# A minibinder at the strand edge of a sensor histidine kinase

The starting design is a 77-residue minibinder that lays its first strand alongside a strand of its target, a sensor histidine kinase from Thermoflexus sp.

Target sequence, possibly a single domain of the protein: EHSRMETGRLRLRIEPVALDEALQEAMRRVQTEVERRGHVVRVELPEVPPQVPADRERLIAILSKILDNAVKYTLPGGEIWVRAMQVGSEWVCEISDNGIGIAPEDQEHLFTPFWRSEDPRVREVPGFGLSLAVARGLLRAMGGGIEIESQPERGTSVRIRLPNASSD

Starting binder: MKTRRERRQEAAADAAVAEALRLLEENGLRGGYVVFYPRRDGGLSASPSFANPDSPAARRAKARIEAFVDRLSRRLR

Predicted structure:
Amino acid sequence: EHSRMETGRLRLRIEPVALDEALQEAMRRVQTEVERRGHVVRVELPEVPPQVPADRERLIAILSKILDNAVKYTLPGGEIWVRAMQVGSEWVCEISDNGIGIAPEDQEHLFTPFWRSEDPRVREVPGFGLSLAVARGLLRAMGGGIEIESQPERGTSVRIRLPNASSD
Amino acid sequence: MKTRRERRQEAAADAAVAEALRLLEENGLRGGYVVFYPRRDGGLSASPSFANPDSPAARRAKARIEAFVDRLSRRLR
Repeated sequence: EHSRMETGRLRLRIEPVALDEALQEAMRRVQTEVERRGHVVRVELPEVPPQVPADRERLIAILSKILDNAVKYTLPGGEIWVRAMQVGSEWVCEISDNGIGIAPEDQEHLFTPFWRSEDPRVREVPGFGLSLAVARGLLRAMGGGIEIESQPERGTSVRIRLPNASSD
Repeated sequence: MKTRRERRQEAAADAAVAEALRLLEENGLRGGYVVFYPRRDGGLSASPSFANPDSPAARRAKARIEAFVDRLSRRLR
């Protein structure tokens, strides 16, 4: 069932994906911005990297988008960290920063299609690529989810969840 | 929630990131990332990656971060 899913115009190819490999590819895609900002991103992975049932390219795109946001909204010298961990029957990848954060009123609309923040620091940054609304839809279609916790001027933490590989 | 061992491993990772930032400035390198693997024996492994990884400066920075983490890891165990 997770091997191929069809929801409207969406097709997913579910396969075992090494989470560390997907994350490394996502990091490579944001490397230019990391260099521009002068960050050293801290990544913590378990000793044996997990395999997660996912659409490889879609997972990489989701991770890339979340990382890109973390890098762009964190000032030079700020901190960005990524942690992958098992929580119950799920794998959780958490991407956190101590950047500008998200205003409470904006947090109500993060997953609203076509919504744009009125915060000048956010509106100024180009909004190309995958939206958070689309990312949530893709993660849900893969059996997982996404949560965001943020406080203005204290940073943002984005957690994506994916089920453990099928153990049938 | 975090154990004493986990806090020590995190502190070591924090120190390693600070060292990585210093080496970037010292060697004219720009940003990158460091992957840390907290080990069950209480130690810590690190795999740094910087721009132009094949350059002599990036290779030297990578080796120095790895040695730095190895020294910290031995003290953690």

Binder G32, V34 and F36 form backbone hydrogen bonds with target H39, V41, V43 and L45. Between and just beyond them, binder Y33, V35 and Y37 rest on a surface running from target M27 and V41 to L45 and E47. The binder's first helix sets V17 and L21 against target V40, while its D14 forms a salt bridge with target R42.

All structures and binding effects here are computed predictions, not measurements. Each step is compared with the baseline, the best design so far.

## The paired strand and its surroundings

Y37A is predicted to weaken binding. The tyrosine lies against target L45 and E47, which alanine scarcely reaches. Binder Y33 picks up contacts while V17 and R30 lose some, but the likeliest cost is leaving this end of the target strand uncovered.

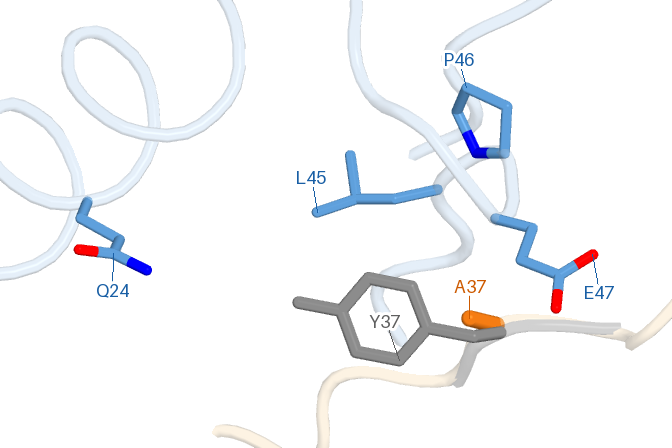
Y37A near target L45 and E47, with the old side chain gray, the new one orange and target residues blue. Here and below, any dashes link polar atoms that lie close in one sampled model; the text counts only contacts that most of the models share.

With F50N, the modelled interface deteriorates sharply. This loop phenylalanine only grazes target Q31, yet the variant cannot be placed reliably on the target. So light a contact does not explain so large an effect.

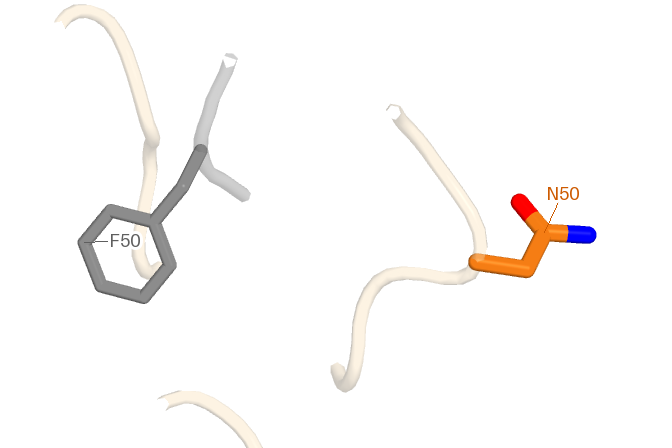
F50N, with the variant laid onto the baseline's pose and no target residue near enough to draw.

K2F/E10M/A13P is expected to reduce affinity greatly. Binder K2 and E10 sit near like charges, target R83 and E44 respectively, and their replacements find no lasting contact. P13 meets target E44, but binder R30 and R39 lose their packing. Proline may disrupt the first helix, though its effect is not separated from the others.

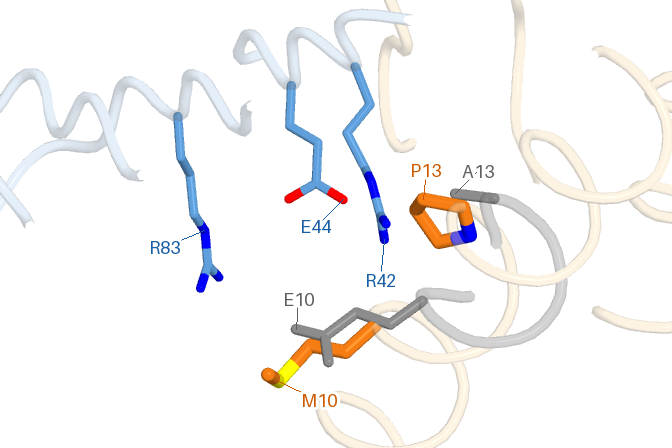
A13P and E10M beside target R42, E44 and R83.

A20E/R30G/Y33F is predicted to weaken binding. On the helix, E20 reaches target V40, and on the strand, F33 adds target V30, Q31 and V34 to the tyrosine's contacts. Removing the loop arginine costs its packing on target E35 and its hydrogen bond to the R36 backbone, although binder G31 gains a backbone bond to target E35. This step alone cannot assign the loss.

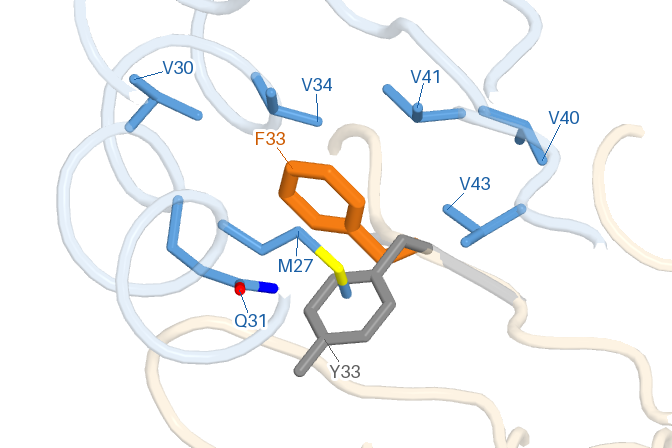
Y33F among target M27, V30, Q31, V34 and V41.

Y37K leaves predicted affinity about the same and is not kept. Lysine's long chain preserves the packing on target L45 and E47, and its tip forms a salt bridge with target D20. Compared with alanine, this suggests that the position needs reach more than an aromatic ring.

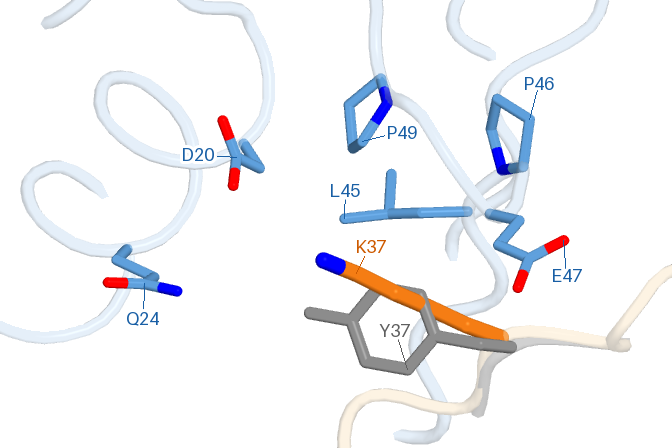
Y37K near target D20, L45 and E47.

The modelled interface deteriorates with G32M. The strand's backbone bonds to target H39 and V41 survive, and methionine adds contact with target V40. The contacts do not explain the loss; perhaps glycine permits a backbone shape that suits the start of the strand.

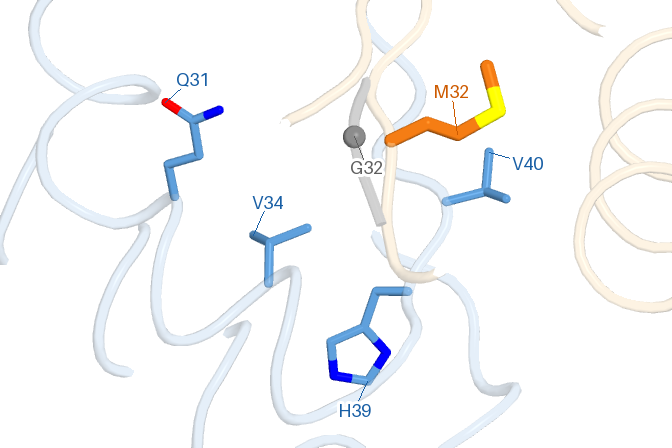
G32M beside target H39 and V40.

Y33R is predicted to weaken binding severely. Tyrosine rests on target M27 and V41, whereas the arginine variant has no dependable bound arrangement. Burying a charge against these nonpolar side chains is probably costly.

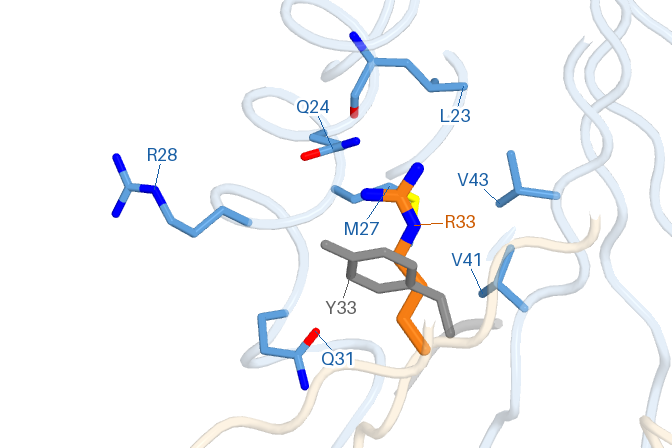
Y33R laid onto the baseline's pose, near target M27, Q31 and V41.

A13R/D14V/R40W is expected to reduce affinity by a wide margin, and the binder's placement becomes uncertain. Binder A13 and R40 originally just brush target R42 and E47, respectively. The helix substitutions remove D14's salt bridge and put a positive charge near target R42, a plausible but unisolated cause.

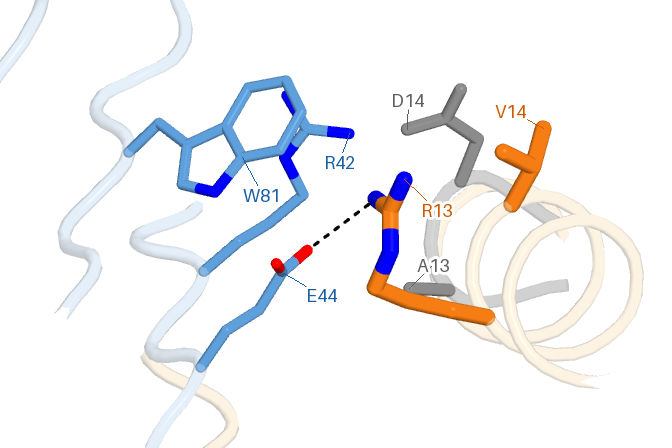
A13R and D14V near target R42, E44 and W81.

## The hydrophobic patch and the acidic end of the site

Y33F alone is predicted to strengthen binding, and it becomes the baseline. Phenylalanine keeps target M27 and V41 and also engages V30, Q31 and V34 on the target helix. Without a hydroxyl to accommodate, the ring probably settles better into this largely nonpolar patch. The earlier loss with A20E/R30G/Y33F therefore points to A20E, R30G or the combination.

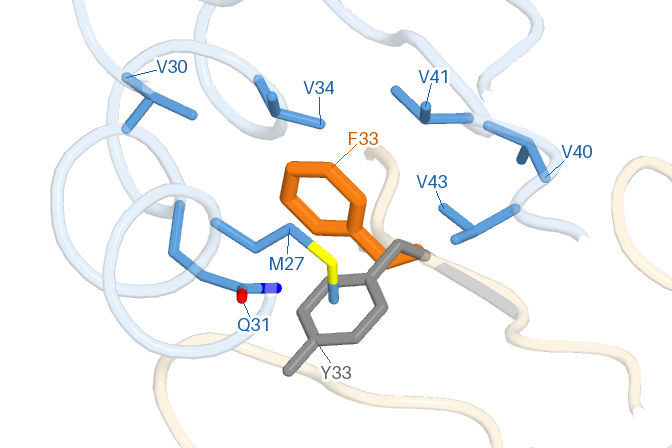
Y33F against target M27, V30, Q31, V34 and V41.

The modelled interface improves with A15R/L21V/Y37R, and all three substitutions are carried forward. In the baseline, Y37 hydrogen-bonds to target Q24. Arginine trades that for a salt bridge with target D20 and a hydrogen bond to the P46 backbone, while still covering L45. On the binder helix, V21 retains contact with target V40, and position 15 has no stable partner before or after. R37 shows the clearest new chemistry, but the gain belongs to the set.

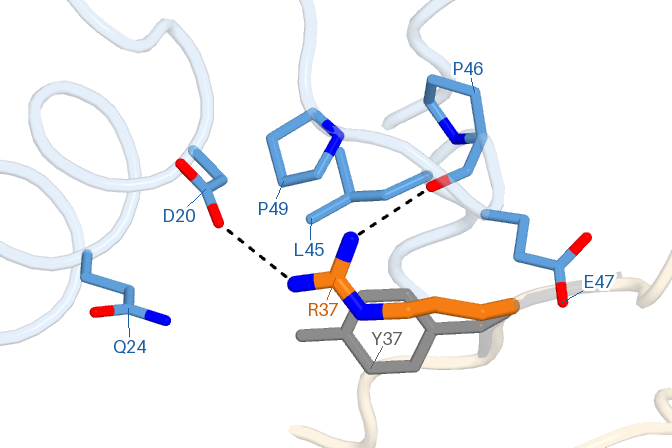
Y37R near target D20, Q24, L45 and P46.

R39L makes no appreciable difference to predicted binding, so R39 stays. Both side chains lean on target E47 from the end of the binder strand, suggesting that the positive charge contributes little here.

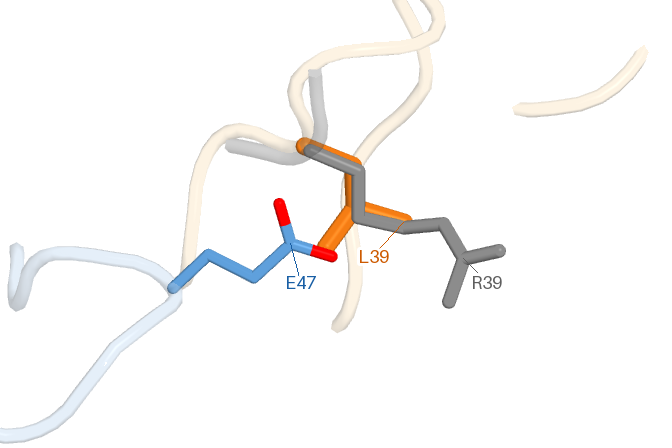
R39L beside target E47.

The reversal F33Y is expected to reduce affinity. Tyrosine touches target V43 but gives up V30 and V34, and a new salt bridge between binder R39 and target E47 does not compensate. The preference for phenylalanine thus holds in a second background.

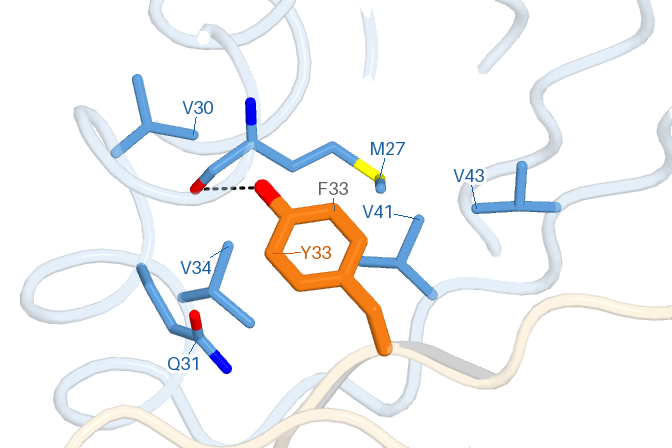
F33Y among target M27, V30, V34, V41 and V43.

## The flanking loops and the helix face

With A13D/V21I/G31R, the modelled interface deteriorates greatly, leaving no trustworthy pose. In the baseline, A13 lies near target R42, V21 rests on target V40, and loop residue G31 skims target E35, G38, H39 and V40. Arginine may be too bulky for the glycine's place, but any of the three could contribute.

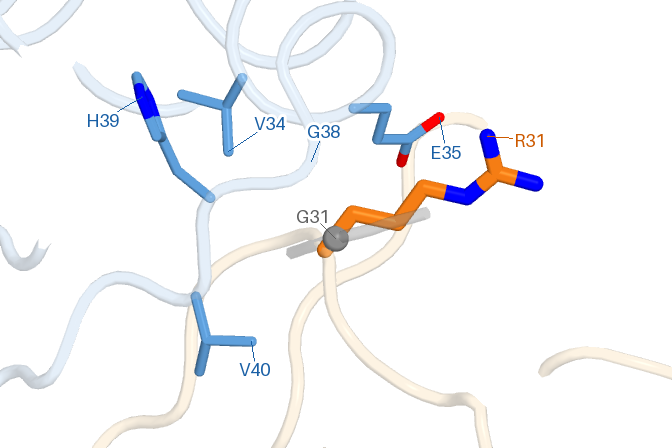
G31R near target E35, G38, H39 and V40.

Predicted affinity is essentially unchanged by F50Q, which is not adopted. Like phenylalanine, glutamine only brushes target Q31 and E35. The loop evidently tolerates a polar residue here in this baseline, so the earlier F50N result cannot simply be read as a need for an aromatic ring.

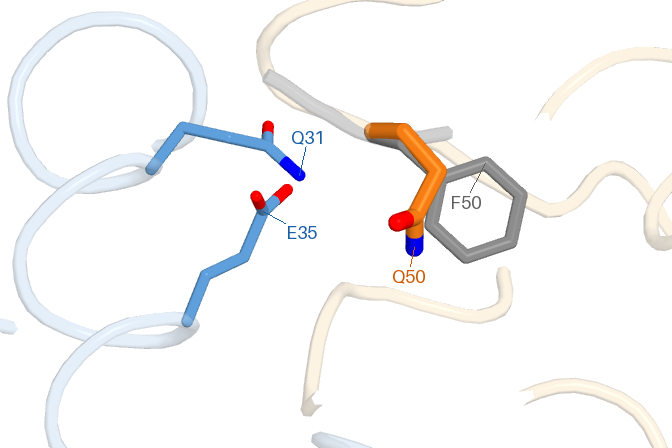
F50Q beside target Q31 and E35.

A13I is expected to enhance affinity and joins the baseline. Alanine hardly reaches target R42, whereas isoleucine extends from the helix to lie against both R42 and E44, although binder F36 loses its contact with target R42. Charged residues have nonpolar stems, and covering those stems probably supplies the benefit.

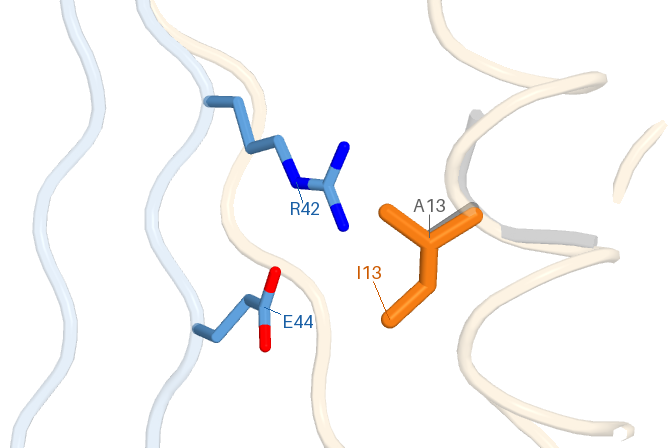
A13I beside target R42 and E44.

## Both faces of the paired strand

F36H is predicted to weaken binding markedly. The backbone bonds to target V43 and L45 persist, and histidine adds packing on V43 and E44, but binder I13 loses touch with target E44. The more polar ring may disturb how the binder's helix and strand fit together over this surface.

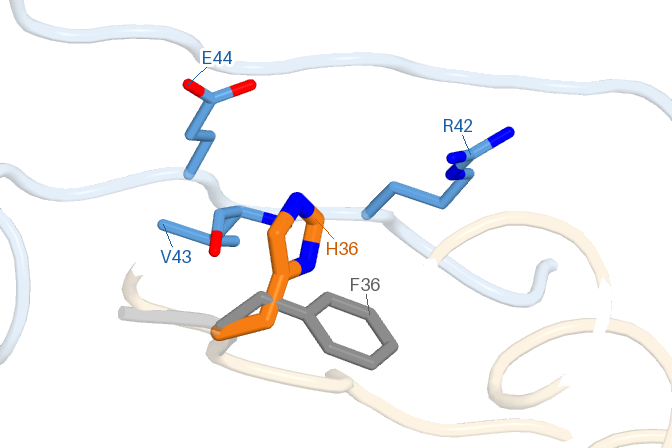
F36H near target R42, V43 and E44.

G31S/V35M/S49L is expected to reduce affinity. S31 presses on target V34 and G38, and M35 adds target Q24 and M27 to valine's contacts with V43 and L45. On the second strand, L49 meets target M27 but loses serine's backbone hydrogen bond to Q31, and binder A51 loses its bond to target E35. The added bulk may shift the neighbouring loop, though no single substitution can be blamed.

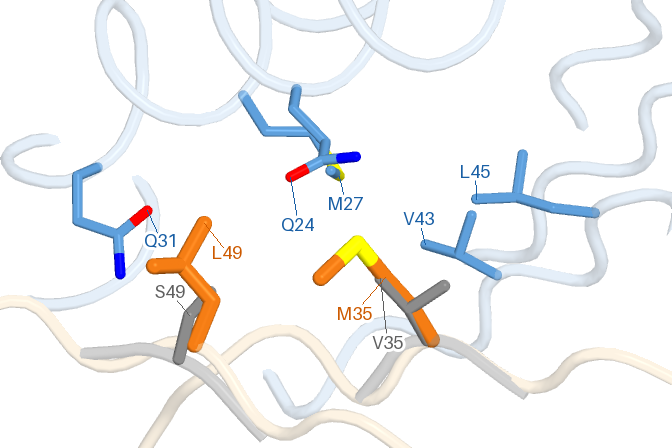
V35M and S49L among target Q24, M27, Q31, V43 and L45.

The modelled interface deteriorates substantially with F33Y/P38E/F50M. Tyrosine forfeits target V30, V34 and L67. E38, like the proline, makes only glancing contact with target L45 and E47, while M50 gains a backbone hydrogen bond to target Q31. F33Y is unfavorable alone, and the larger loss here suggests a further cost from its companions.

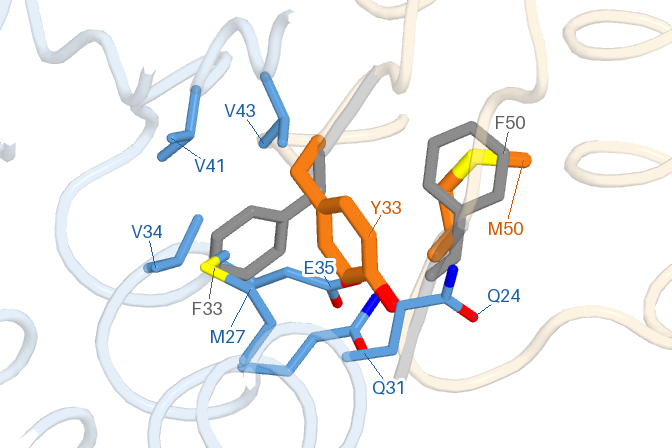
F33Y and F50M near target M27, Q31, V34, E35 and V41.

## The whole interface

The best design carries A13I/A15R/L21V/Y33F/Y37R. It is predicted to bind far more strongly than the starting design, and its interface is modelled with confidence.

Final binder: MKTRRERRQEAAIDRAVAEAVRLLEENGLRGGFVVFRPRRDGGLSASPSFANPDSPAARRAKARIEAFVDRLSRRLR

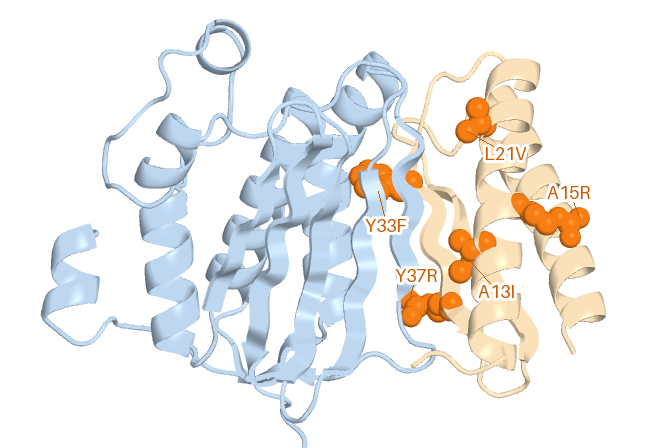
The final complex, with the target pale blue, the binder pale orange and side chains that differ from the start as orange spheres.

The predictions favor a binder that pairs its backbone with the target strand from H39 to L45, using positions 32, 34 and 36. Along that binder strand, they prefer glycine to methionine at 32 and phenylalanine to histidine at 36. Position 33 does best with phenylalanine, which fits the patch around target M27, V30, V34 and V41. Position 37 needs enough length to cover target L45, and lysine or arginine there also reaches target D20.

On the binder helix, the favored arrangement has isoleucine at 13 over target R42 and E44, aspartate retained at 14 opposite R42, and an aliphatic residue at 21 against target V40. Binder positions 39 and 50 allow some latitude, accepting leucine and glutamine respectively.

The predictions argue against a hydroxyl or positive charge at 33, truncation at 37 and asparagine at 50. With less certainty, because these come from combined substitutions, they also discourage proline in the helix, a positive charge facing target R42, and extra bulk at binder positions 31, 35 and 49.